# Fitting an antibody to a Pantoea racemase family protein

The starting design is an antibody Fv modelled against an aspartate/glutamate racemase family protein from Pantoea. All structures and binding outcomes here are computational estimates, and none has been measured.

Target: MHIISLPTPFWPGKKNDDSAMIAALQQGIAELVKARVSLITIPCNLAHCYFTEMKAASCGIPLLHIADSALESLPPEATRIAVLATEPTLEAGFYQAQIKASDREIIDSQRLREMTTLLIGRVKTKGFHDPDVQAEWQNLVAEVETHQAEALLIACTDLSPLINGNSYRFAIVDTAASLSRATIKNYKLLSGKTTSDINNTD

Starting design: VH: EVQLVESGGGLVQPGGSLRLSCAASGYTYSIGFAHWVRQAPGKGLEWIGGIRPSNGRTIFSPKFKGRFTISADTSKNTAYLQMNSLRAEDTAVYYCARETPTSLRYYWGQGTLVTVSS VL: DIQMTQSPSSLSASVGDRVTITCRASSSYENLNVHWYQQKPGKAPKLLIYSADKLESGVPSRFSGSRSGTDFTLTISSLQPEDFATYYCQQHLFRMTFGQGTKVEIK

This is the structural model for those sequences.
């Protein structure tokens, strides 16, 4: 397994630098192409805003899309799907398109977006164990429940550690975790060898 | 203070129909599913399906999809299980269960016996 | 759809024995959890353990639950005469799915 860690920060209230993000992603993918890897995965939803540029840089090496594996992991009969992600991720529209294509509805509201953006920022500044962060997470999940969600996609790695410990009425799919499982599955199909994880740090 | 009262059970001939009711009192959580669970004599608990009364969304076990129908009347705080073309193997105690508001626990009714026999 | 495979289907034990019952989920979700119920003949199921490892109020401390990945375990540390019953695991993510049940009989 060949791991490249890129500086890909998201901060609420700051716009992404598209050129810097694309350049960093393309450079990292070029290193993987040089290493002659069989498969490329990028466990960052924000990076998938630039999927076209990433795919072009992969030079024909298979590049998995994080939304594909996330949808494969959903309960088959669930039709009302909430997504917690950064604003740029939701604005890119790839979750909306995939969910609609699967005959499902996305739950996406301004209140959920605002609560999610605020929480991401608090996780980055205060950490997962902060009591206010924990309380904000519970409020966010309660808001998701009021929308009658049947499954919840956690599409930001800053939120992944908050999932622990509670029972909810809906299945929670961590999109980075579903991508990791799909990576192992696809690597086995390509090589017939022991699986390995390819991770990218946010 | 929450009570679930199942009714409508009884003896029915094969090929017959029966509608079970689950009336809730002291319960106002319409976002929570109302579930139907059955247990044949000497057998395990078997989930049939459920309905979310707030939007009418139904979900079914694959075994029962297309066999039974589930509905709700929010004005009466009541869920229904409609069973048609009943067979001997549908003989069971039928329970309703409603989701608690504060945790993913359930209020359960006492069950109603349905006997399908000539 | 999540299937719950419960084992064993039955067991015989004596008062004072340690009893272990397992459930395995067919799929994993980040918030996968189960409830454990006790049922005696002619009665509705009684909740013992919720959210894999939390003891319901009024349930004796000899009952405990644990999770390892997709495997869930109910343990009765020292079986009492009133514990001879059938036990069910139940997952509740979107759908309600029961294990097949484990009948605990007196030896």
């Amino acid at each position: 397994m060949h791991i490249i860690s890129l500086p890909t920060p998201f901060w609420p209230g700051k716009k992404n630098d598209d050129s810097a993000m694309i350049a960093a992603l393309q450079q990292g993918i070029a290193e993987l192409v040089k290493a002659r890897v069989s498969l490329i995965t990028i466990p960052c939803n924000l990076a998938h805003c630039y999927f076209t540029e990433m795919k072009a840089a992969s030079c024909g090496i298979p590049l998995l899309h994080i939304a594909d594996s996330a949808l494969e992991s959903l309960p088959p009969e669930a039709t009302r799907i909430a997504v917690l992600a950064t604003e740029p991720t939701l604005e890119a529209g790839f979750y909306q398109a995939q969910i609609k294509a699967s005959d499902r509805e996305i739950i996406d509201s301004q209140r959920l977006r605002e609560m999610t953006t605020l929480l991401i920022g608090r996780v980055k500044t205060k950490g997962f164990h902060d009591p206010d962060v924990q309380a904000e997470w519970q409020n966010l999940v309660a808001e998701v429940e009021t929308h009658q969600a049947e499954a919840l996609l956690i599409a930001c790695t800053d939120l992944s550690p908050l999932i622990n410990g509670n029972s909810y009425r809906f299945a929670i799919v961590d999109t980075a975790a579903s991508l990791s499982r799909a990576t192992i599955k696809n690597y086995k199909l390509l090589s017939g060898k022991t699986t390995s994880d390819i991770n990218n740090t946010d | 203070e929450v009570q679930l009262v199942e009714s409508g059970g009884g003896l029915v001939q094969p090929g017959g129909s029966l509608r079970l009711s689950c009336a809730a009192s002291g319960y106002t959580y319409s976002i929570g599913f109302a579930h139907w669970v059955r247990q044949a004599p000497g057998k395990g608990l078997e989930w049939i399906g459920g309905i979310r009364p707030s939007n009418g969304r139904t979900i079914f076990s694959p075994k029962f999809k297309g066999r039974f129908t589930i509905s709700a009347d929010t004005s009466k705080n009541t869920a229904y299980l409609q069973m048609n073309s009943l067979r001997a193997e549908d003989t069971a105690v039928y329970y309703c269960a409603r989701e608690t508001p504060t945790s993913l626990r359930y209020y359960w009714g006492q069950g109603t016996l349905v006997t399908v026999s000539s | 759809d999540i299937q719950m495979t419960q084992s064993p289907s039955s067991l015989s034990a004596s008062v004072g024995d340690r009893v272990t019952i397992t459930c395995r989920a067919s799929s994993s979700y980040e918030n996968l959890n189960v409830h454990w119920y006790q049922q005696k003949p002619g009665k509705a199921p009684k909740l013992l353990i919720y959210s894999a490892d939390k003891l319901e109020s009024g349930v004796p401390s000899r009952f405990s639950g644990s999770r390892s990945g997709t495997d869930f375990t109910l343990t009765i540390s020292s079986l009492q005469p009133e514990d001879f019953a059938t036990y069910y695991c139940q997952q509740h993510l979107f759908r309600m799915t029961f294990g097949q049940g484990t009948k605990v009989e007196i030896k």

H: and L: mark the antibody's heavy and light chains, each numbered sequentially; unprefixed residues belong to the target.

The Fv sits over a patch of loops and strand. CDR-H3 gathers around Arg169, CDR-H2 meets Gln148 and Glu150, CDR-L1 lies along the Ala171–Asp174 strand, and CDR-L3 reaches Glu77 and Ala78. It is the initial running best, and each design mutates whichever sequence then holds that place.

## 1. L:Glu30Asp

With L:Glu30Asp, the modelled interface deteriorates sharply. The CDR-L1 glutamate lies against Ile163 and the strand, bonds backbone to backbone with Ile172, and forms a salt bridge with Arg181. Aspartate has the same charge with less reach, but no reliable pose emerges, leaving the cause open.

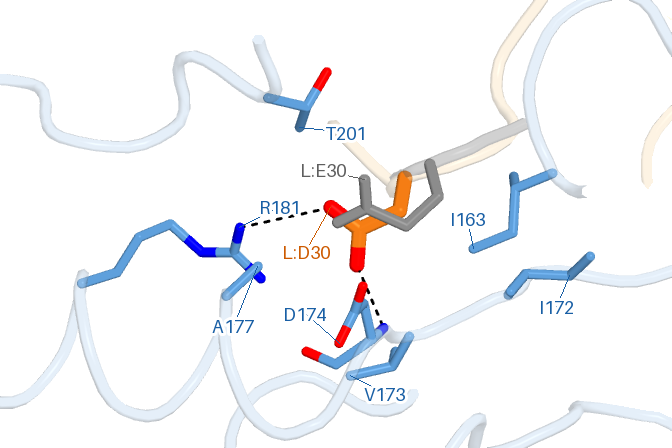
L:Glu30Asp near Ile172, Asp174 and Arg181, with the old side chain gray, the new one orange and target residues blue. The close-ups each come from a single predicted structure, whose polar contacts are dashed; the text follows the consensus of the predictions, so the two can differ.

## 2. H:Asn55Tyr and H:Thr100Trp

Together, H:Asn55Tyr and H:Thr100Trp are predicted to be very harmful. The CDR-H2 asparagine hydrogen-bonds to Gln148, and the CDR-H3 threonine's backbone to Arg169. The variant cannot be placed with confidence. Aromatic bulk may crowd either site, but the effects cannot be separated.

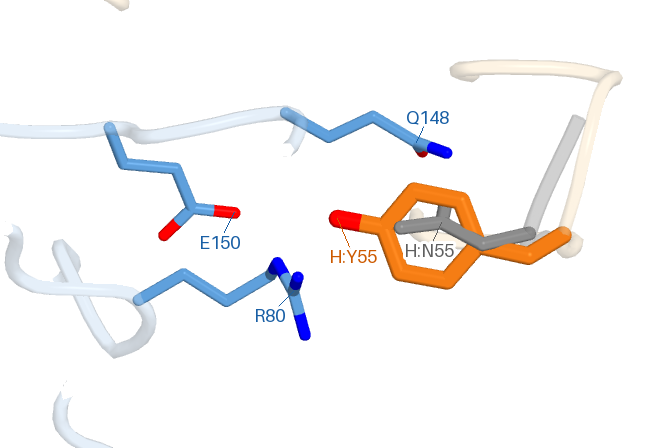
H:Asn55Tyr near Arg80, Gln148 and Glu150.

## 3. L:Leu93Phe

L:Leu93Phe is predicted to be neutral. This CDR-L3 leucine touches Ala171, and the larger ring adds Tyr168 and Phe170. Meanwhile, H:Ser54 and H:Asn55 lose their hydrogen bonds to Gln148, perhaps cancelling the gain. Leucine stays.

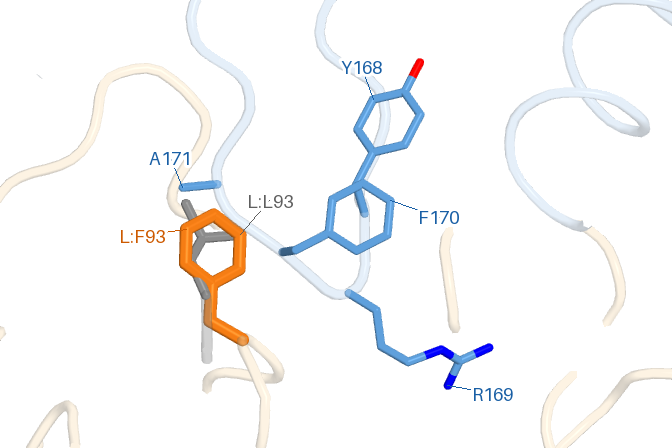
L:Leu93Phe beside Tyr168, Phe170 and Ala171.

## 4. H:Arg57His

The calculation disfavors H:Arg57His. From CDR-H2, arginine forms a salt bridge with Glu150 and a hydrogen bond to the Glu77 backbone. Histidine, shorter and mostly uncharged, rests against Glu145 in a shifted pose that also loses the bonds to Gln148. Reach and positive charge probably both matter here.

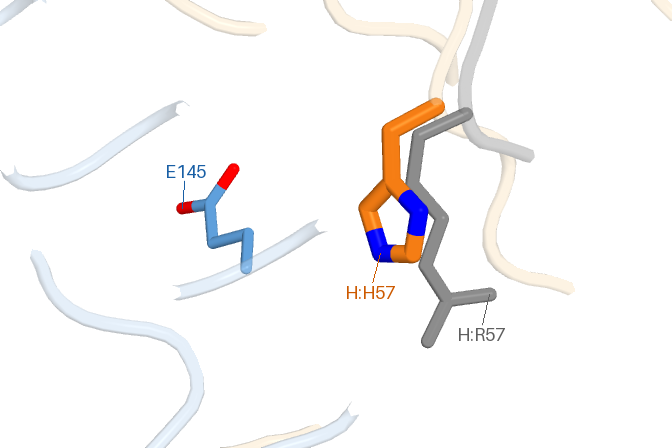
H:Arg57His near Glu145, with the old binder laid onto the new pose.

## 5. H:Tyr29Arg and L:His92Tyr

The pair H:Tyr29Arg and L:His92Tyr is predicted to be deleterious. The CDR-H1 tyrosine leans on Arg169 and hydrogen-bonds to it, while the CDR-L3 histidine only grazes it. Neither replacement makes a lasting contact. Putting arginine near another arginine may be costly, though neither mutation is tested alone.

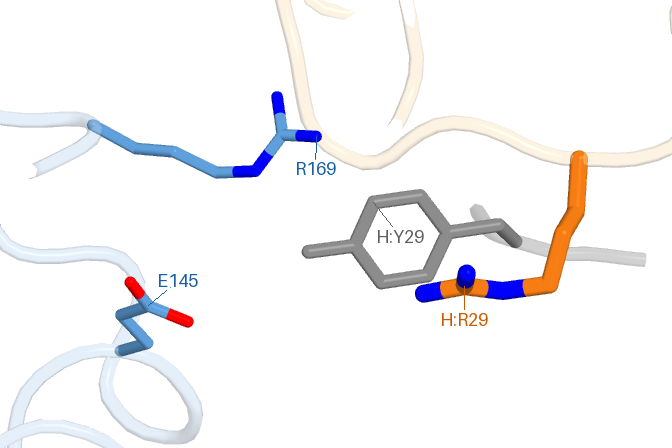
H:Tyr29Arg near Glu145 and Arg169.

## 6. H:Ile59Pro

H:Ile59Pro is predicted to be harmless. Neither residue at this CDR-H2 position engages the target consistently, which may explain the tolerance. Elsewhere, H:Arg57 gains Thr79 and L:Ile2 gains Pro75 and Pro76, while H:Leu104 loses Tyr168. The running best is unchanged.

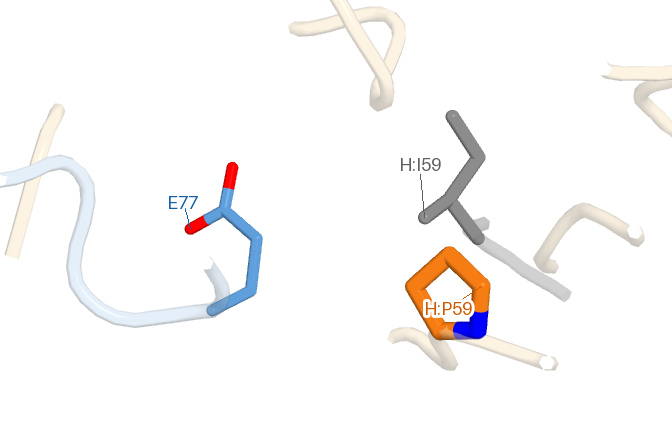
H:Ile59Pro near Glu77.

## 7. H:Leu104Ile

The modelled interface improves with H:Leu104Ile, which becomes the running best. In CDR-H3, leucine touches Ser167, Tyr168 and Arg169. Isoleucine keeps Ser167 and Tyr168 but releases Arg169, while L:Leu93 picks up Phe170. Branching nearer the backbone may fit this loop better at the same size and hydrophobicity.

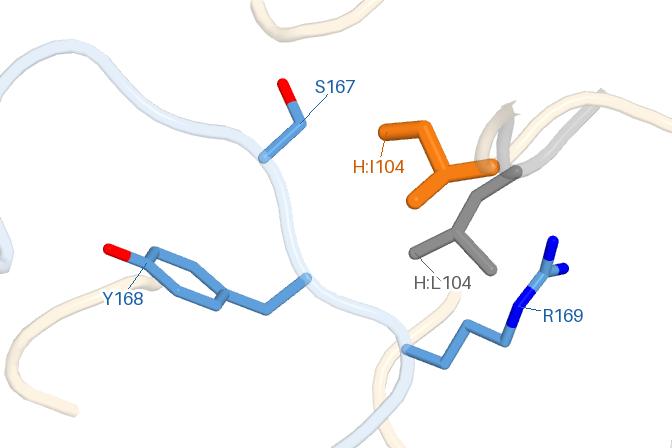
H:Leu104Ile beside Ser167, Tyr168 and Arg169.

## 8. H:Arg52Leu

H:Arg52Leu is strongly disfavored by the calculation. The CDR-H2 arginine lies against Gln148, and with leucine no dependable pose is found. A short hydrocarbon may suit this polar patch poorly, although the one original contact hardly explains so large an effect.

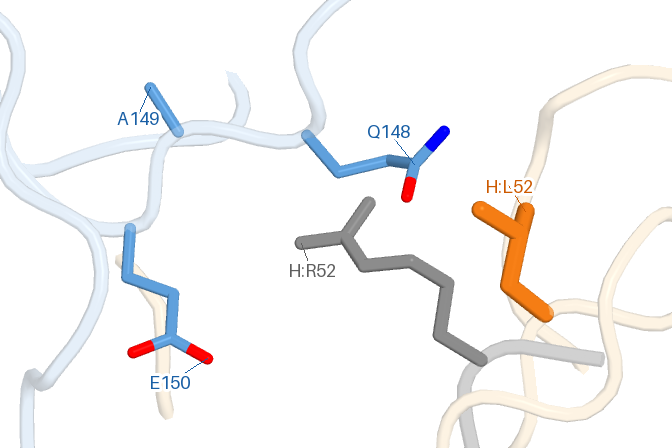
H:Arg52Leu near Gln148, Ala149 and Glu150.

## 9. L:Phe94Leu

The calculation is indifferent to L:Phe94Leu. Leucine preserves this CDR-L3 residue's packing against Glu77, Ala78 and Glu150, along with its backbone bond to Arg169, though H:Tyr29 loses a hydrogen bond to Glu145. Hydrophobic bulk seems sufficient without a ring. Phenylalanine is retained.

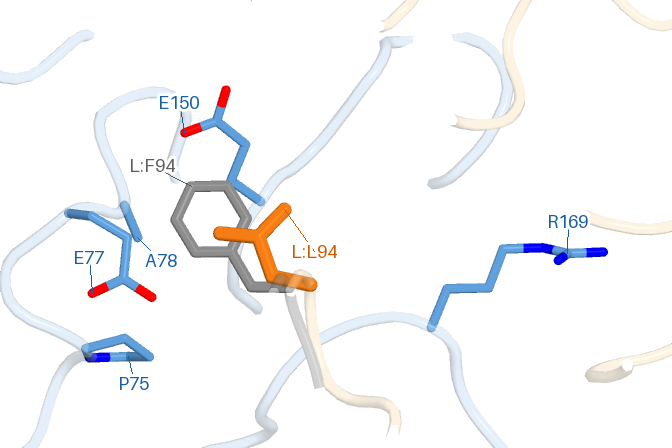
L:Phe94Leu among Glu77, Ala78, Glu150 and Arg169.

## 10. L:Glu30Asp

Made now alongside H:Ile104, L:Glu30Asp is predicted to be beneficial and is carried forward. Aspartate gives up packing against Ile163, Ile172 and Val173, but keeps the Ile172 backbone bond and Arg181 salt bridge. It adds a hydrogen bond to the Asp174 backbone, which its shorter reach may suit.

Design 1 differs only in having H:Leu104. The contacts do not explain the reversal, but it shows that a mutation's predicted effect can depend on the surrounding sequence.

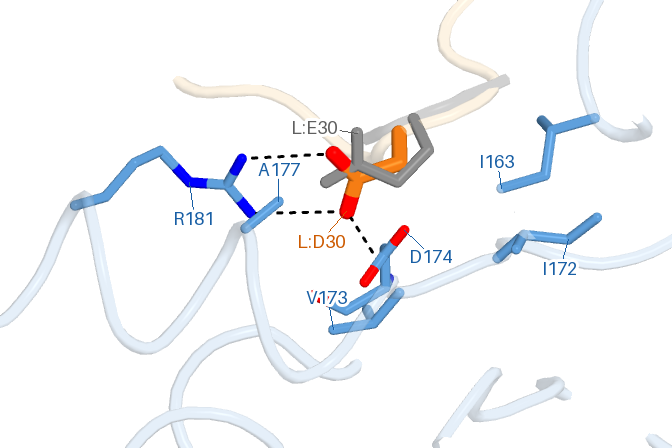
L:Glu30Asp beside Ile172, Asp174 and Arg181.

## 11. H:Thr100Ser and L:Asp53Thr

Combining H:Thr100Ser with L:Asp53Thr is predicted to be helpful, and both join the running best. Serine drops a methyl group while keeping the backbone bond to Arg169. The CDR-L2 change removes a charge, with neither residue steadily touching the target. L:Leu93 gains Tyr168, while H:Arg52 and H:Pro101 lose hydrogen bonds. These shifts offer no clear explanation, and neither mutation can take sole credit.

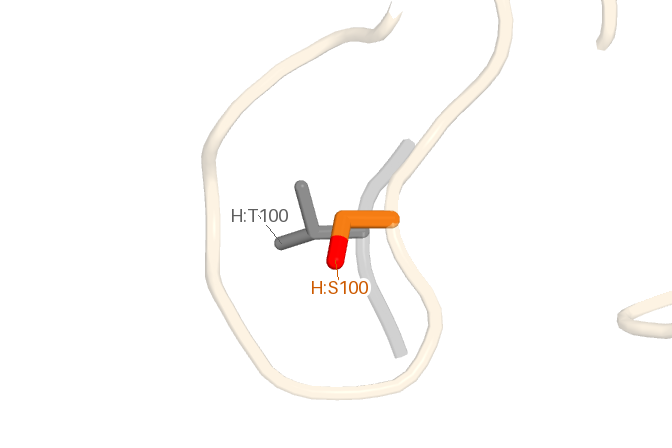
H:Thr100Ser, with no target residue close enough to be drawn.

## 12. H:Asn55Phe and H:Pro101Ile

Under H:Asn55Phe and H:Pro101Ile, the modelled interface deteriorates greatly. The Fv adopts a different pose, with phenylalanine against Ala142 and the Gln148 bond gone. In CDR-H3, proline skims Arg169, whereas isoleucine brushes Pro131 and Gln134. As in design 2, an aromatic at H:55 accompanies a large predicted loss, but a second mutation again clouds the cause.

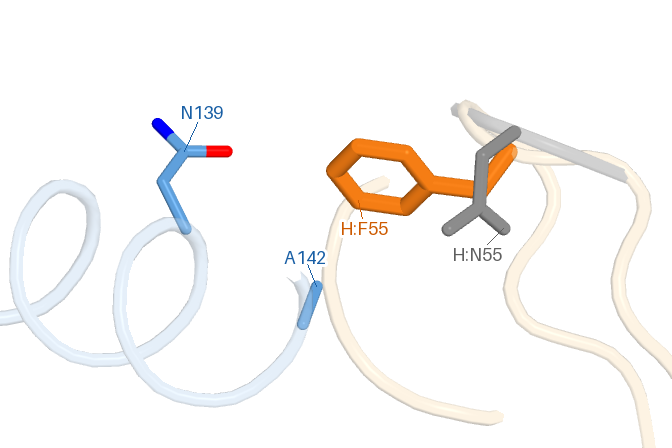
H:Asn55Phe near Asn139 and Ala142, with the old binder laid onto the new pose.

## 13. H:Pro101Ala

H:Pro101Ala is predicted to be harmful. Alanine makes a backbone hydrogen bond to Arg169, which proline only grazes. However, the salt bridge from H:Glu99 to Arg169 disappears, and CDR-L3 loses contact with Tyr168 and Pro75. Proline's rigidity may hold CDR-H3 in a useful shape.

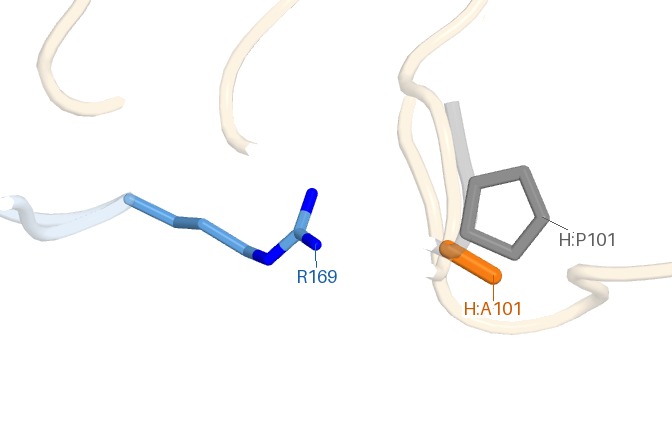
H:Pro101Ala beside Arg169.

## 14. L:Leu93Tyr

L:Leu93Tyr is disfavored by the calculation. Tyrosine keeps Phe170 and Ala171, reaches Pro75 and hydrogen-bonds to Glu77, but both it and H:Ile104 lose Tyr168. Since phenylalanine is tolerated in design 3, albeit on an earlier sequence, the hydroxyl may be drawing the ring away from useful packing.

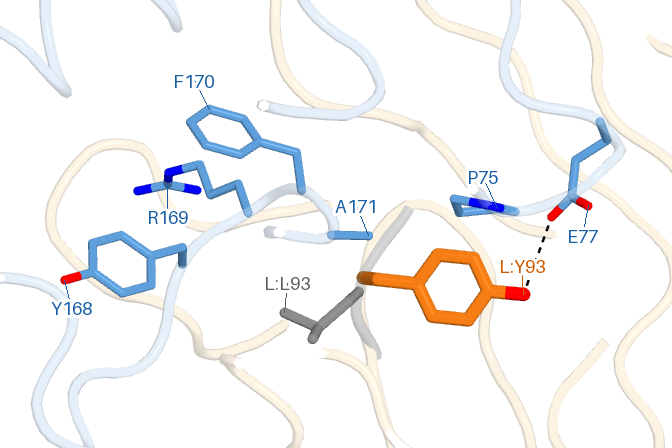
L:Leu93Tyr among Pro75, Glu77, Tyr168, Phe170 and Ala171.

## 15. H:Ser100Gly

The prediction for H:Ser100Gly is severely deleterious, with no trustworthy pose. Serine bonds to Arg169 through its backbone, which glycine could also do. Glycine's flexibility may instead loosen the loop that presents that backbone.

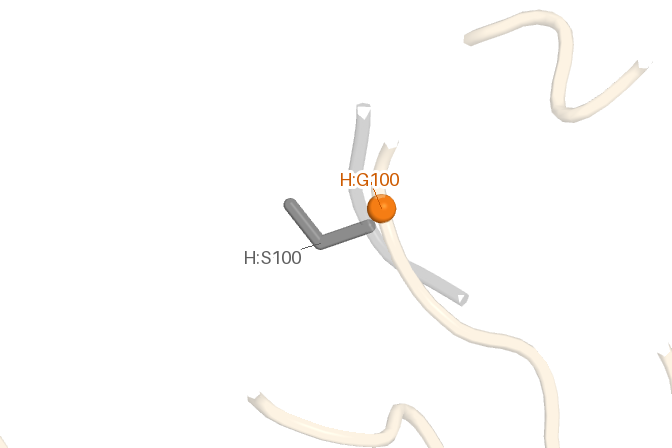
H:Ser100Gly laid onto the earlier design's pose, with no target residue close enough to be drawn.

## 16. L:Phe94Gln

With L:Phe94Gln, the modelled interface deteriorates. Glutamine retains Glu150 and the Arg169 backbone bond but loses phenylalanine's packing against Pro75, Glu77 and Ala78. Given leucine's neutral result, this position appears to need a nonpolar side chain despite its acidic neighbours.

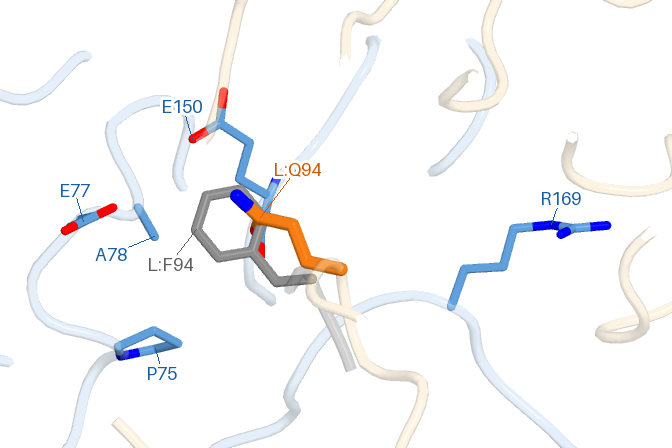
L:Phe94Gln near Pro75, Glu77, Ala78, Glu150 and Arg169.

## The overall best and what the target wants

Design 11 is the overall best, carrying H:Thr100Ser, H:Leu104Ile, L:Glu30Asp and L:Asp53Thr. Its interface is confidently modelled, and its predicted binding is far better than the starting design's.

Final design: VH: EVQLVESGGGLVQPGGSLRLSCAASGYTYSIGFAHWVRQAPGKGLEWIGGIRPSNGRTIFSPKFKGRFTISADTSKNTAYLQMNSLRAEDTAVYYCARESPTSIRYYWGQGTLVTVSS VL: DIQMTQSPSSLSASVGDRVTITCRASSSYDNLNVHWYQQKPGKAPKLLIYSATKLESGVPSRFSGSRSGTDFTLTISSLQPEDFATYYCQQHLFRMTFGQGTKVEIK

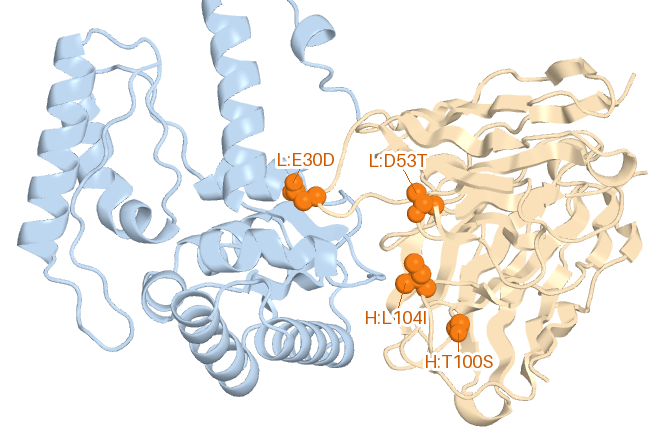
The whole final complex, with the target pale blue, the binder pale orange and side chains that differ from the start as orange spheres.

The predictions favor a CDR-H3 that holds Arg169 through acidic H:Glu99 and the backbones of H:Ser100 and H:Ser103, with proline at H:101 and isoleucine at H:104 against Tyr168. In CDR-H2, they favor arginines at H:52 and H:57, with small polar residues at H:54 and H:55, facing Gln148 and Glu150.

On the light chain, the favored arrangement has L:Asn31 bonding to the target backbone and L:Arg95 pairing with Glu77, though neither is varied. An acid at L:30 meets Arg181, with aspartate preferred once H:Ile104 is present. Leucine or phenylalanine suits L:93 and L:94.

The calculation argues against glycine at H:100, alanine at H:101, shorter replacements for the CDR-H2 arginines, and polar groups at L:93 or L:94. Aromatics at H:55, tryptophan at H:100 and arginine at H:29 also look best avoided, although that evidence comes only from paired mutations.